# Fitting a nanobody to a DUF5085 protein

How does a binder cover a greasy patch without stranding the polar groups around it? This site on a DUF5085 domain-containing protein from Bacillales mixes hydrophobic side chains with lysines, acidic residues and exposed backbone. Polar groups that lose their water generally need new partners.

The target's sequence is: MINPNDHIRYTNVISRKYRFHYQDMEKVMTDFLNDIVKIKASIKGPMYYSINNVPLDEIINGEVFIPVNQDSLEIMDDMYFHSYFSIENMISLCLSSSNFERDTEIAYKMLIDYMEHNGLTQVTPIFHVLSGDETLHYIYIKIGVFKEDFL

The starting nanobody is: EVQLLESGGGEVQPGGSLRLSCAASGFTFSKYLSSWYRQAPGKQREWVSTISTGGDTAYAESVKGRFTISRDNAKNTLYLQMSSLRAEDTAVYYCATYHLWSGGPDGDDFLYWGQGTLVTVKP

In silico complex, binder last:
Amino acid sequence: MINPNDHIRYTNVISRKYRFHYQDMEKVMTDFLNDIVKIKASIKGPMYYSINNVPLDEIINGEVFIPVNQDSLEIMDDMYFHSYFSIENMISLCLSSSNFERDTEIAYKMLIDYMEHNGLTQVTPIFHVLSGDETLHYIYIKIGVFKEDFL
Amino acid sequence: EVQLLESGGGEVQPGGSLRLSCAASGFTFSKYLSSWYRQAPGKQREWVSTISTGGDTAYAESVKGRFTISRDNAKNTLYLQMSSLRAEDTAVYYCATYHLWSGGPDGDDFLYWGQGTLVTVKP
């Protein structure tokens, strides 16, 4: 079920851009987390990532994000520090699946169709917020939107 | 069920030492970042130290050189060796762990926490 009124709100977010095969997602996220420790940051929120478009192949060009407790610190050359990261007007869909590749494509189509039927324009990349627990994994797929005026 | 249980707190004189332990159950400890936090009365919880999945360590400046974080994956236990203790180290110490799939639908509970263990450094 699509949530028509969602958001992303975090302070002190560190991010890094990655290009990777989707099967390597956990390796990429583990690499990022290990580097967060090396820069002496401590984690304050969930890891999330963005992609610009639905990929035509299995390669993701994206950015990985994590909120940290530090409001300033020295970061690696390929990292970015965001004092705040806020997107207020989002639609989202919660995905729990044993086949995230296939079901993510279905979820993207559902969100795109929803935007078309409701007069919404995408204004952000597609975001994926990781959630769940050790045994049950969820992804919240979130897109920032703007509602067109009817004149 | 994920559980974290701290032990080893107590009263100690300035300059003394304590070793805190955090026993973990319900998950594979070696796959996650593990941290110690502390909270003094009337203050916000503050980060103390982290150990990564690869064994890299980081410390808050206030404890660097005095505290050592370590992990025994076979015993599924996290440790904090504290030495040269000072009055300002008095706090409840919490074990915390982070995994990729942490958090709920509300999105704010990203660490699993223990119940805490009190460390008191007498004046």

All structures and mutation effects here come from computation, not measurement. Residues are numbered sequentially along each chain, without an antibody scheme. Each step mutates the template, meaning the best binder so far.

## The binding loops and the target's helix

Q: Does the variant with Thr50→Met, Gly107→Leu and Phe110→Ser bind more tightly or more loosely than the template?

A: More loosely, by prediction. In the template, Thr50 in CDR2 rests on target Val37, while in CDR3 Phe110 covers target Lys44, Gly45 and Pro46, and Gly107 has no lasting contact. Losing the ring may hurt, but the variant cannot be placed reliably, and the mutations cannot be separated.

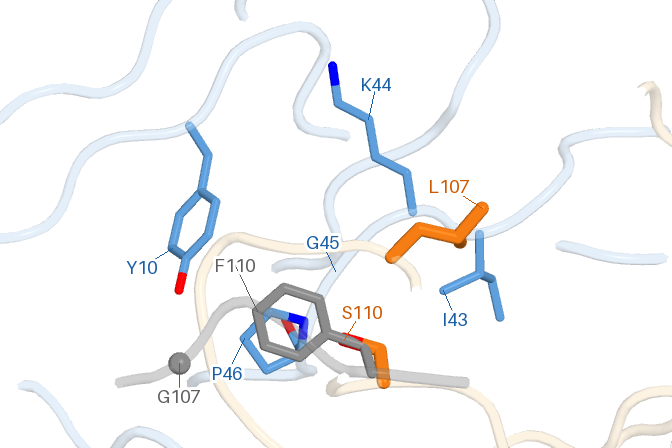
Phe110→Ser and Gly107→Leu, with old side chains in gray, new ones in orange, and target Tyr10 and Ile43 through Pro46 in blue. Throughout, dashed lines are the polar contacts of just the one model drawn; the description keeps to bonds found in a majority of the models.

Q: Would Gly54→Glu be a gain or a loss for binding?

A: A large predicted gain, and this becomes the template. Glycine in CDR2 only grazes Asn34 on the target's helix, whereas glutamate lies against it. Binder Thr57 gains a backbone hydrogen bond to target Lys40, binder His99 bonds to the backbone of target Glu134, and binder Lys64 no longer sits near the like charge of Lys40. The added side chain may help settle the whole interface.

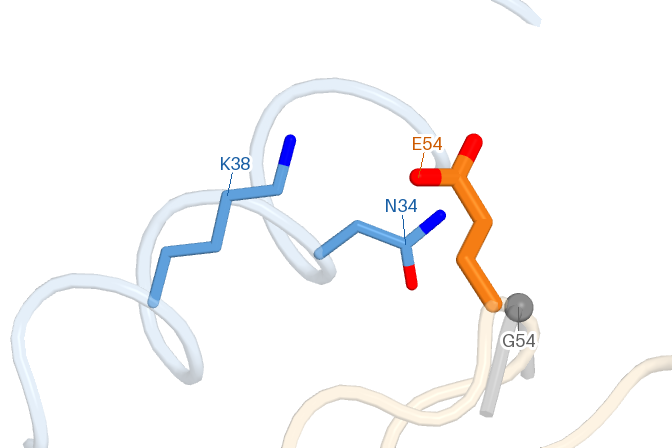
Gly54→Glu with target Asn34 and Lys38.

## CDR3 and its surroundings

Q: Following Tyr32→Phe, Tyr98→Arg and Ser102→Asp, how does the binder compare with the template?

A: It is predicted to bind far worse, and no dependable pose emerges. Binder Tyr32 had hydrogen-bonded to target Glu134, and binder Ser102 had skimmed target Leu130 through Gly132. Binder Tyr98 had leaned on target Leu33 and Ile43 while bonding to the Met47 backbone. A charge in that greasy spot is a plausible cause, though any of the mutations could contribute.

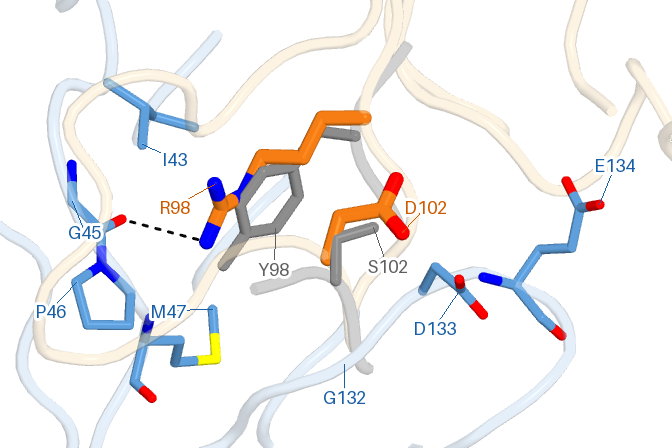
Tyr98→Arg and Ser102→Asp with target Ile43, Gly45 through Met47, and Gly132 through Glu134.

Q: Does Phe110→Tyr affect binding?

A: It doesn't appear to in the model, so the template stays. Either ring lies along target Ile43, Lys44 and Gly45. Tyrosine adds a hydrogen bond to the Lys44 backbone, while binder His99 loses its bond to target Glu134, and these changes may offset each other.

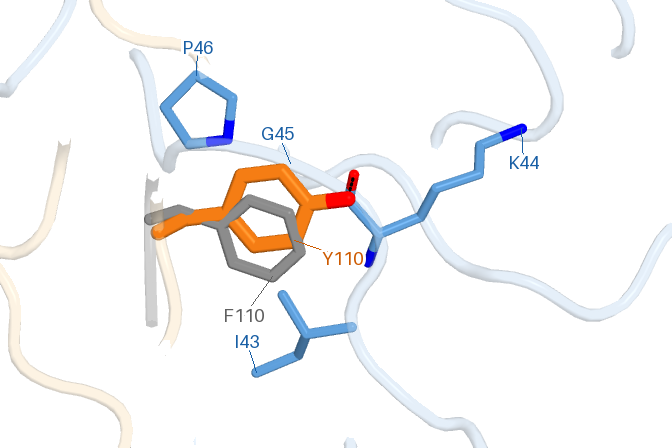
Phe110→Tyr with target Ile43 through Pro46.

Q: Is the variant with Ser34→Met, Leu100→Ile and Phe110→Tyr worse at binding than the template?

A: No, it is predicted to be better, and all three mutations carry forward. Binder Ile100 keeps leucine's contacts with target Glu26 and Met29 but trades Leu130 for Leu33. Binder Tyr110 covers the same residues as phenylalanine, and position 34 in CDR1 has no stable target contact before or after. Since Phe110→Tyr alone is neutral, the gain probably involves the other mutations, but the contacts do not show how.

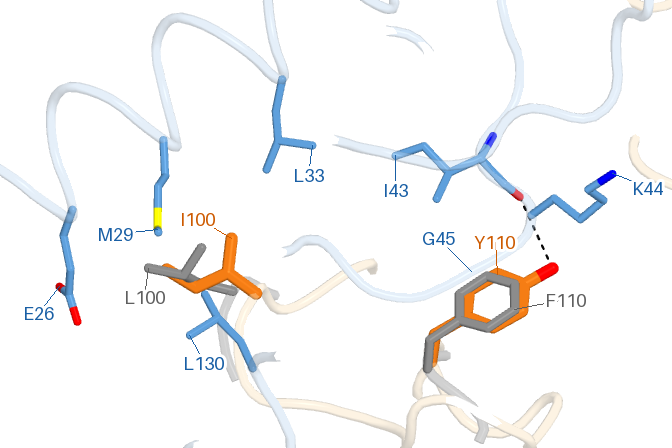
Leu100→Ile and Phe110→Tyr with target Glu26, Met29, Leu33, Ile43 through Gly45, and Leu130.

## CDR2 and the target's lysines

Q: If the template acquires Thr53→Asp, Ala58→Asp and His99→Lys, which way does binding move?

A: Sharply downward in the prediction, with no trustworthy pose. Binder Thr53 had hydrogen-bonded to target Asn34, binder Ala58 had touched target Lys40, and binder His99 had brushed target Glu134 and His137. Asp58 and Lys99 look like good charge partners for those neighbors, but any attraction may be outweighed by poor fit or disrupted hydrogen bonds.

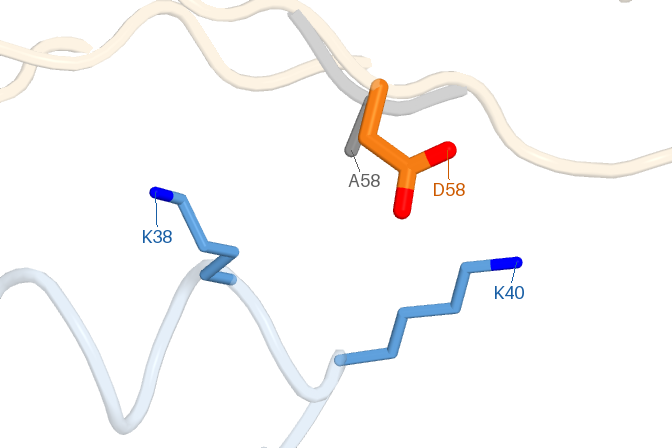
Ala58→Asp with target Lys38 and Lys40, the old binder laid onto the new pose.

Q: Does Ala58→Tyr make binding tighter or looser?

A: Much looser, as computed. The small methyl group that sits against target Lys40 becomes a bulky ring, and the model no longer finds a convincing complex. There is probably too little room here.

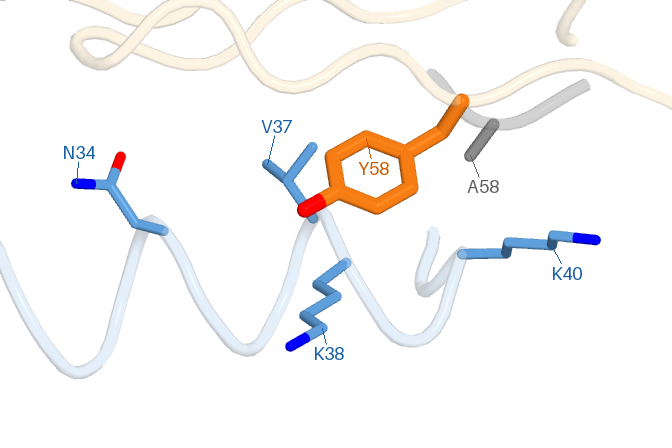
Ala58→Tyr with target Asn34, Val37, Lys38 and Lys40.

## The hydrophobic patch and its rim

Q: Is Ile100→Phe a gain or a loss?

A: Neither, by prediction, and isoleucine stays. The ring keeps target Glu26 and Met29 and reaches Met47 and Leu130 in place of Leu33. Meanwhile binder Gly103 loses its backbone bond to target Ser131, and binder Pro105 leaves target Tyr140. The patch seems to accept different hydrophobic shapes, perhaps at a cost elsewhere in the loop.

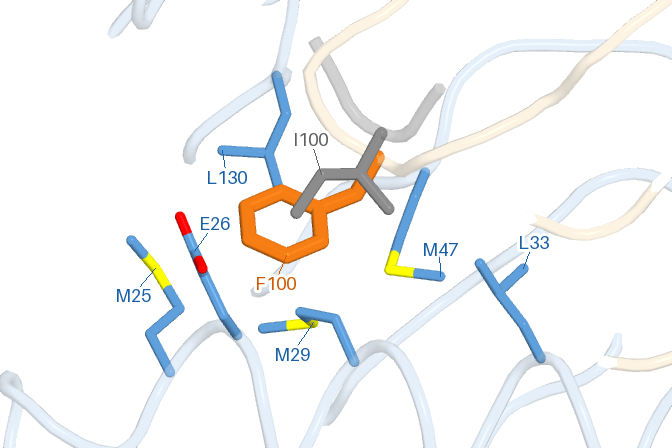
Ile100→Phe with target Met25, Glu26, Met29, Leu33, Met47 and Leu130.

Q: After His99→Ser and Leu111→Phe, how does the binder compare with the template?

A: It is expected to bind better, and it becomes the template. Ser99 gives up histidine's faint contacts, while Phe111 reaches target Ile43, where leucine had no steady hold. Binder Tyr98 gains a hydrogen bond to the target's Gly45 backbone, and binder Glu1 and Val2 engage target Glu134. These additions seem to outweigh losses at target Glu26, Met29 and Ser131, though neither mutation can take sole credit.

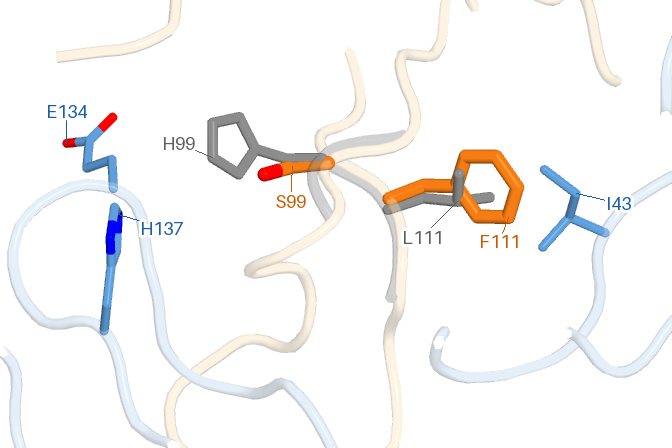
His99→Ser and Leu111→Phe with target Ile43, Glu134 and His137.

Q: Does Ala58→Thr make a difference to binding?

A: It seems to: predicted binding weakens greatly. Threonine still touches target Lys40, but binder Phe111 comes away from target Ile43. Even a modest branch may shift the binder, which would fit the results with tyrosine and aspartate here.

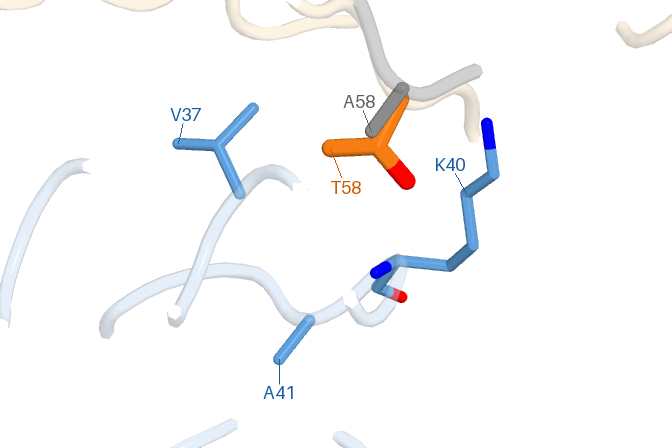
Ala58→Thr with target Val37, Lys40 and Ala41.

Q: Is the variant with Ile100→Phe, Ser102→Pro and Tyr112→Met a worse binder than the template?

A: Yes, it is modelled as worse. Binder position 100 moves from target Met47 and Leu130 to Met29 and Leu33, and Pro102 sits more firmly than serine on target Leu130 and Ser131. Binder Tyr112 had rested on target Glu134 and bonded to its backbone; methionine hardly reaches it, and binder Glu1 and Val2 let go too. With Ile100→Phe neutral on the earlier template, the loosening around Glu134 is a reasonable suspect.

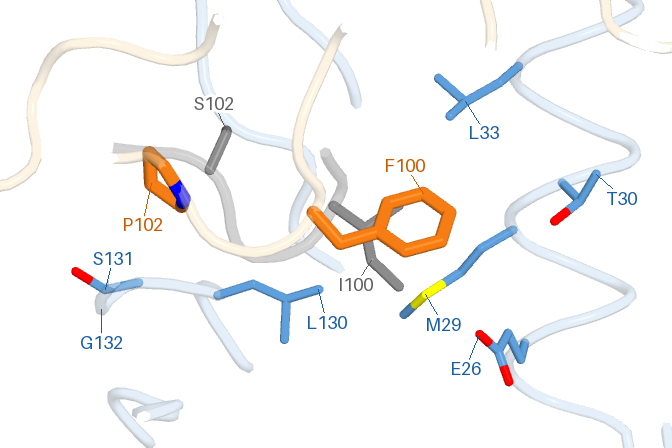
Ile100→Phe and Ser102→Pro with target Glu26, Met29, Thr30, Leu33 and Leu130 through Gly132.

## The helix face and the adjoining loop

Q: With Leu33→Gln and Thr50→Val, which direction would binding take?

A: Downward, the prediction says. Binder Leu33 in CDR1 nestles against the target's Leu33 and Val37, which glutamine only skims. Binder Val50 retains threonine's contact with Val37, but binder Thr53 loses its backbone bond to target Asn34, and binder Phe111 leaves target Ile43. A polar amide probably suits this greasy face poorly, although valine may share the blame.

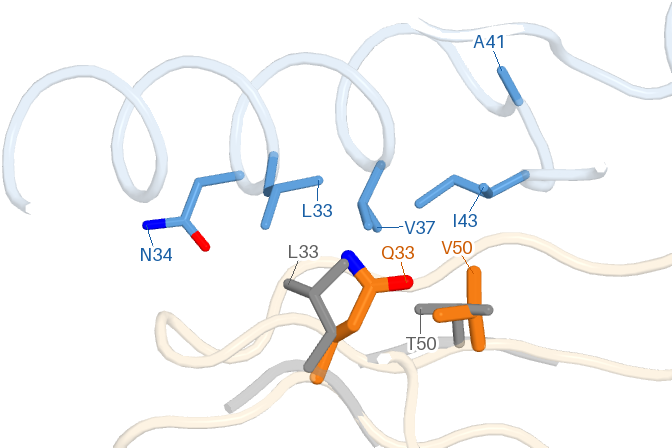
Leu33→Gln and Thr50→Val with target Leu33, Asn34, Val37, Ala41 and Ile43.

Q: Do Asp56→Gly and Tyr98→Phe tighten or loosen binding?

A: They loosen it greatly in the model. Phe98 preserves the packing against target Leu33, Ile43 and Ile66, but lacks the hydroxyl that bonds to the backbone of Gly45 and Met47. Gly56 gives up aspartate's contact with target Lys38, and contacts around target Glu134 rearrange. Unpartnered backbone groups and a lost charge attraction could both be costly.

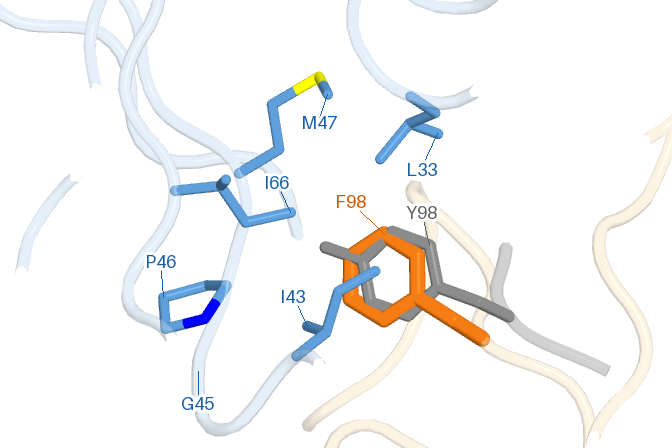
Tyr98→Phe with target Leu33, Ile43, Gly45 through Met47, and Ile66.

Q: Would Glu54→Gly, Ile100→Pro and Tyr110→Phe add up to a gain or a loss?

A: A predicted loss. Binder position 54 only brushes target Asn34 either way. Pro100 exchanges target Met47 for Met29 and Leu33, Phe110 loses target Lys44, and binder Leu33 slips off target Val37. Undoing the earlier gain at position 54 may matter, as may proline's constraint on the loop.

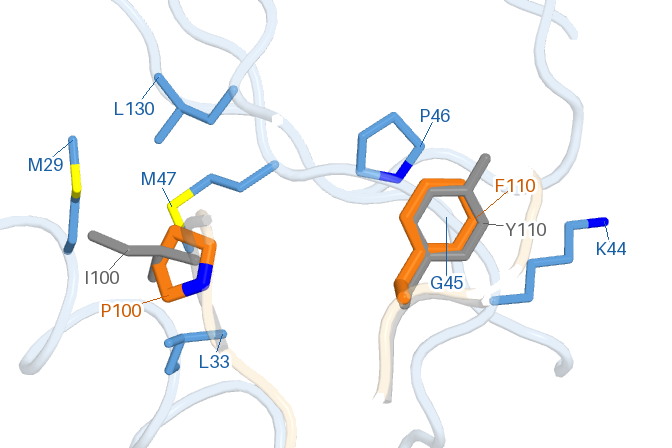
Ile100→Pro and Tyr110→Phe with target Met29, Leu33, Lys44 through Met47, and Leu130.

Q: Following Leu33→Met, how does binding compare with the template's?

A: It is computed to be comparable, so leucine stays. Methionine leaves target Leu33 and Val37 for Ile43, while binder Glu54 settles back against target Asn34. One hydrophobic contact appears to substitute for another.

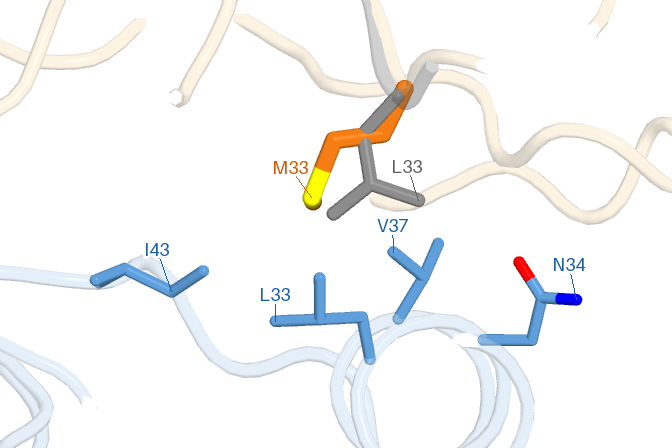
Leu33→Met with target Leu33, Asn34, Val37 and Ile43.

Q: Do Thr50→Arg and Gly103→Tyr affect binding?

A: They seem to: predicted binding falls steeply, and the pose becomes uncertain. Binder Thr50 had rested on target Val37, and binder Gly103 had passed lightly by target Gly132 and Asp133. A long charged chain beside valine could be disruptive, as could a ring in place of flexible glycine.

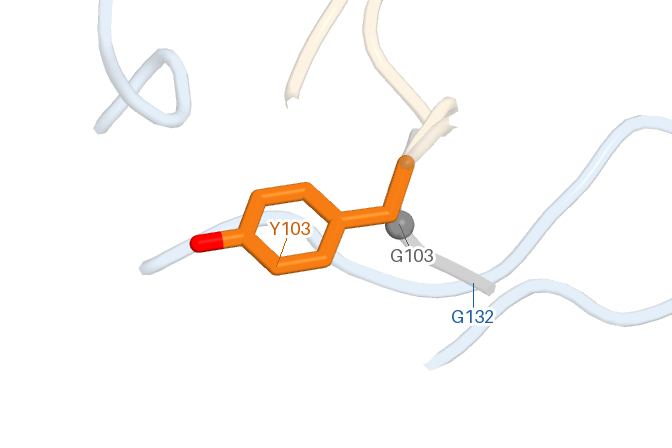
Gly103→Tyr with target Gly132.

## The whole interface

The best design is the template from step 9, predicted to bind far better than the start and modelled with a confident interface. It carries Ser34→Met, Gly54→Glu, His99→Ser, Leu100→Ile, Phe110→Tyr and Leu111→Phe.

Its sequence is: EVQLLESGGGEVQPGGSLRLSCAASGFTFSKYLMSWYRQAPGKQREWVSTISTEGDTAYAESVKGRFTISRDNAKNTLYLQMSSLRAEDTAVYYCATYSIWSGGPDGDDYFYWGQGTLVTVKP

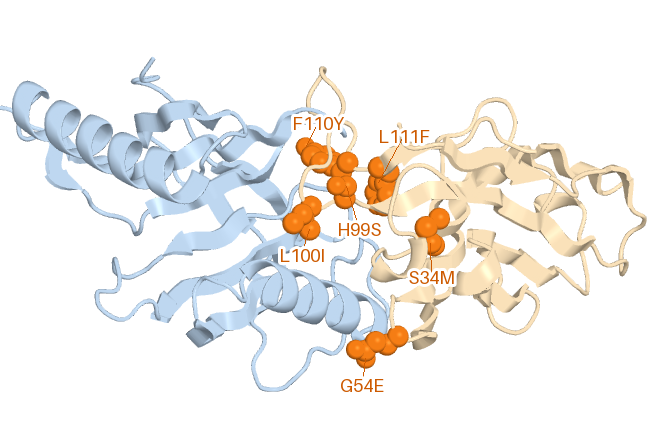
The final complex, with the target in pale blue, the binder in pale orange and the side chains that differ from the start as orange spheres.

The predictions favor a CDR3 that combines hydrophobic cover with hydrogen bonds to the target's backbone. Binder Tyr98 does both around target Ile43 through Met47, and binder Tyr112 holds target Glu134. Binder Trp101, never mutated, lies against target Phe100, Leu130, His137 and Ile139. Aromatic rings suit binder positions 110 and 111, while position 100 accepts isoleucine or phenylalanine, and position 33 leucine or methionine.

In CDR2, the clearest predicted preferences are glutamate over glycine at 54 and a small alanine at 58, with Thr50, Thr53 and Asp56 lining the target's helix. Larger side chains at 58 are disfavored. Less certainly, because these mutations come in groups, the predictions argue against arginine at binder position 50 or 98, glutamine at 33, and giving up the tyrosine at 98 or 112.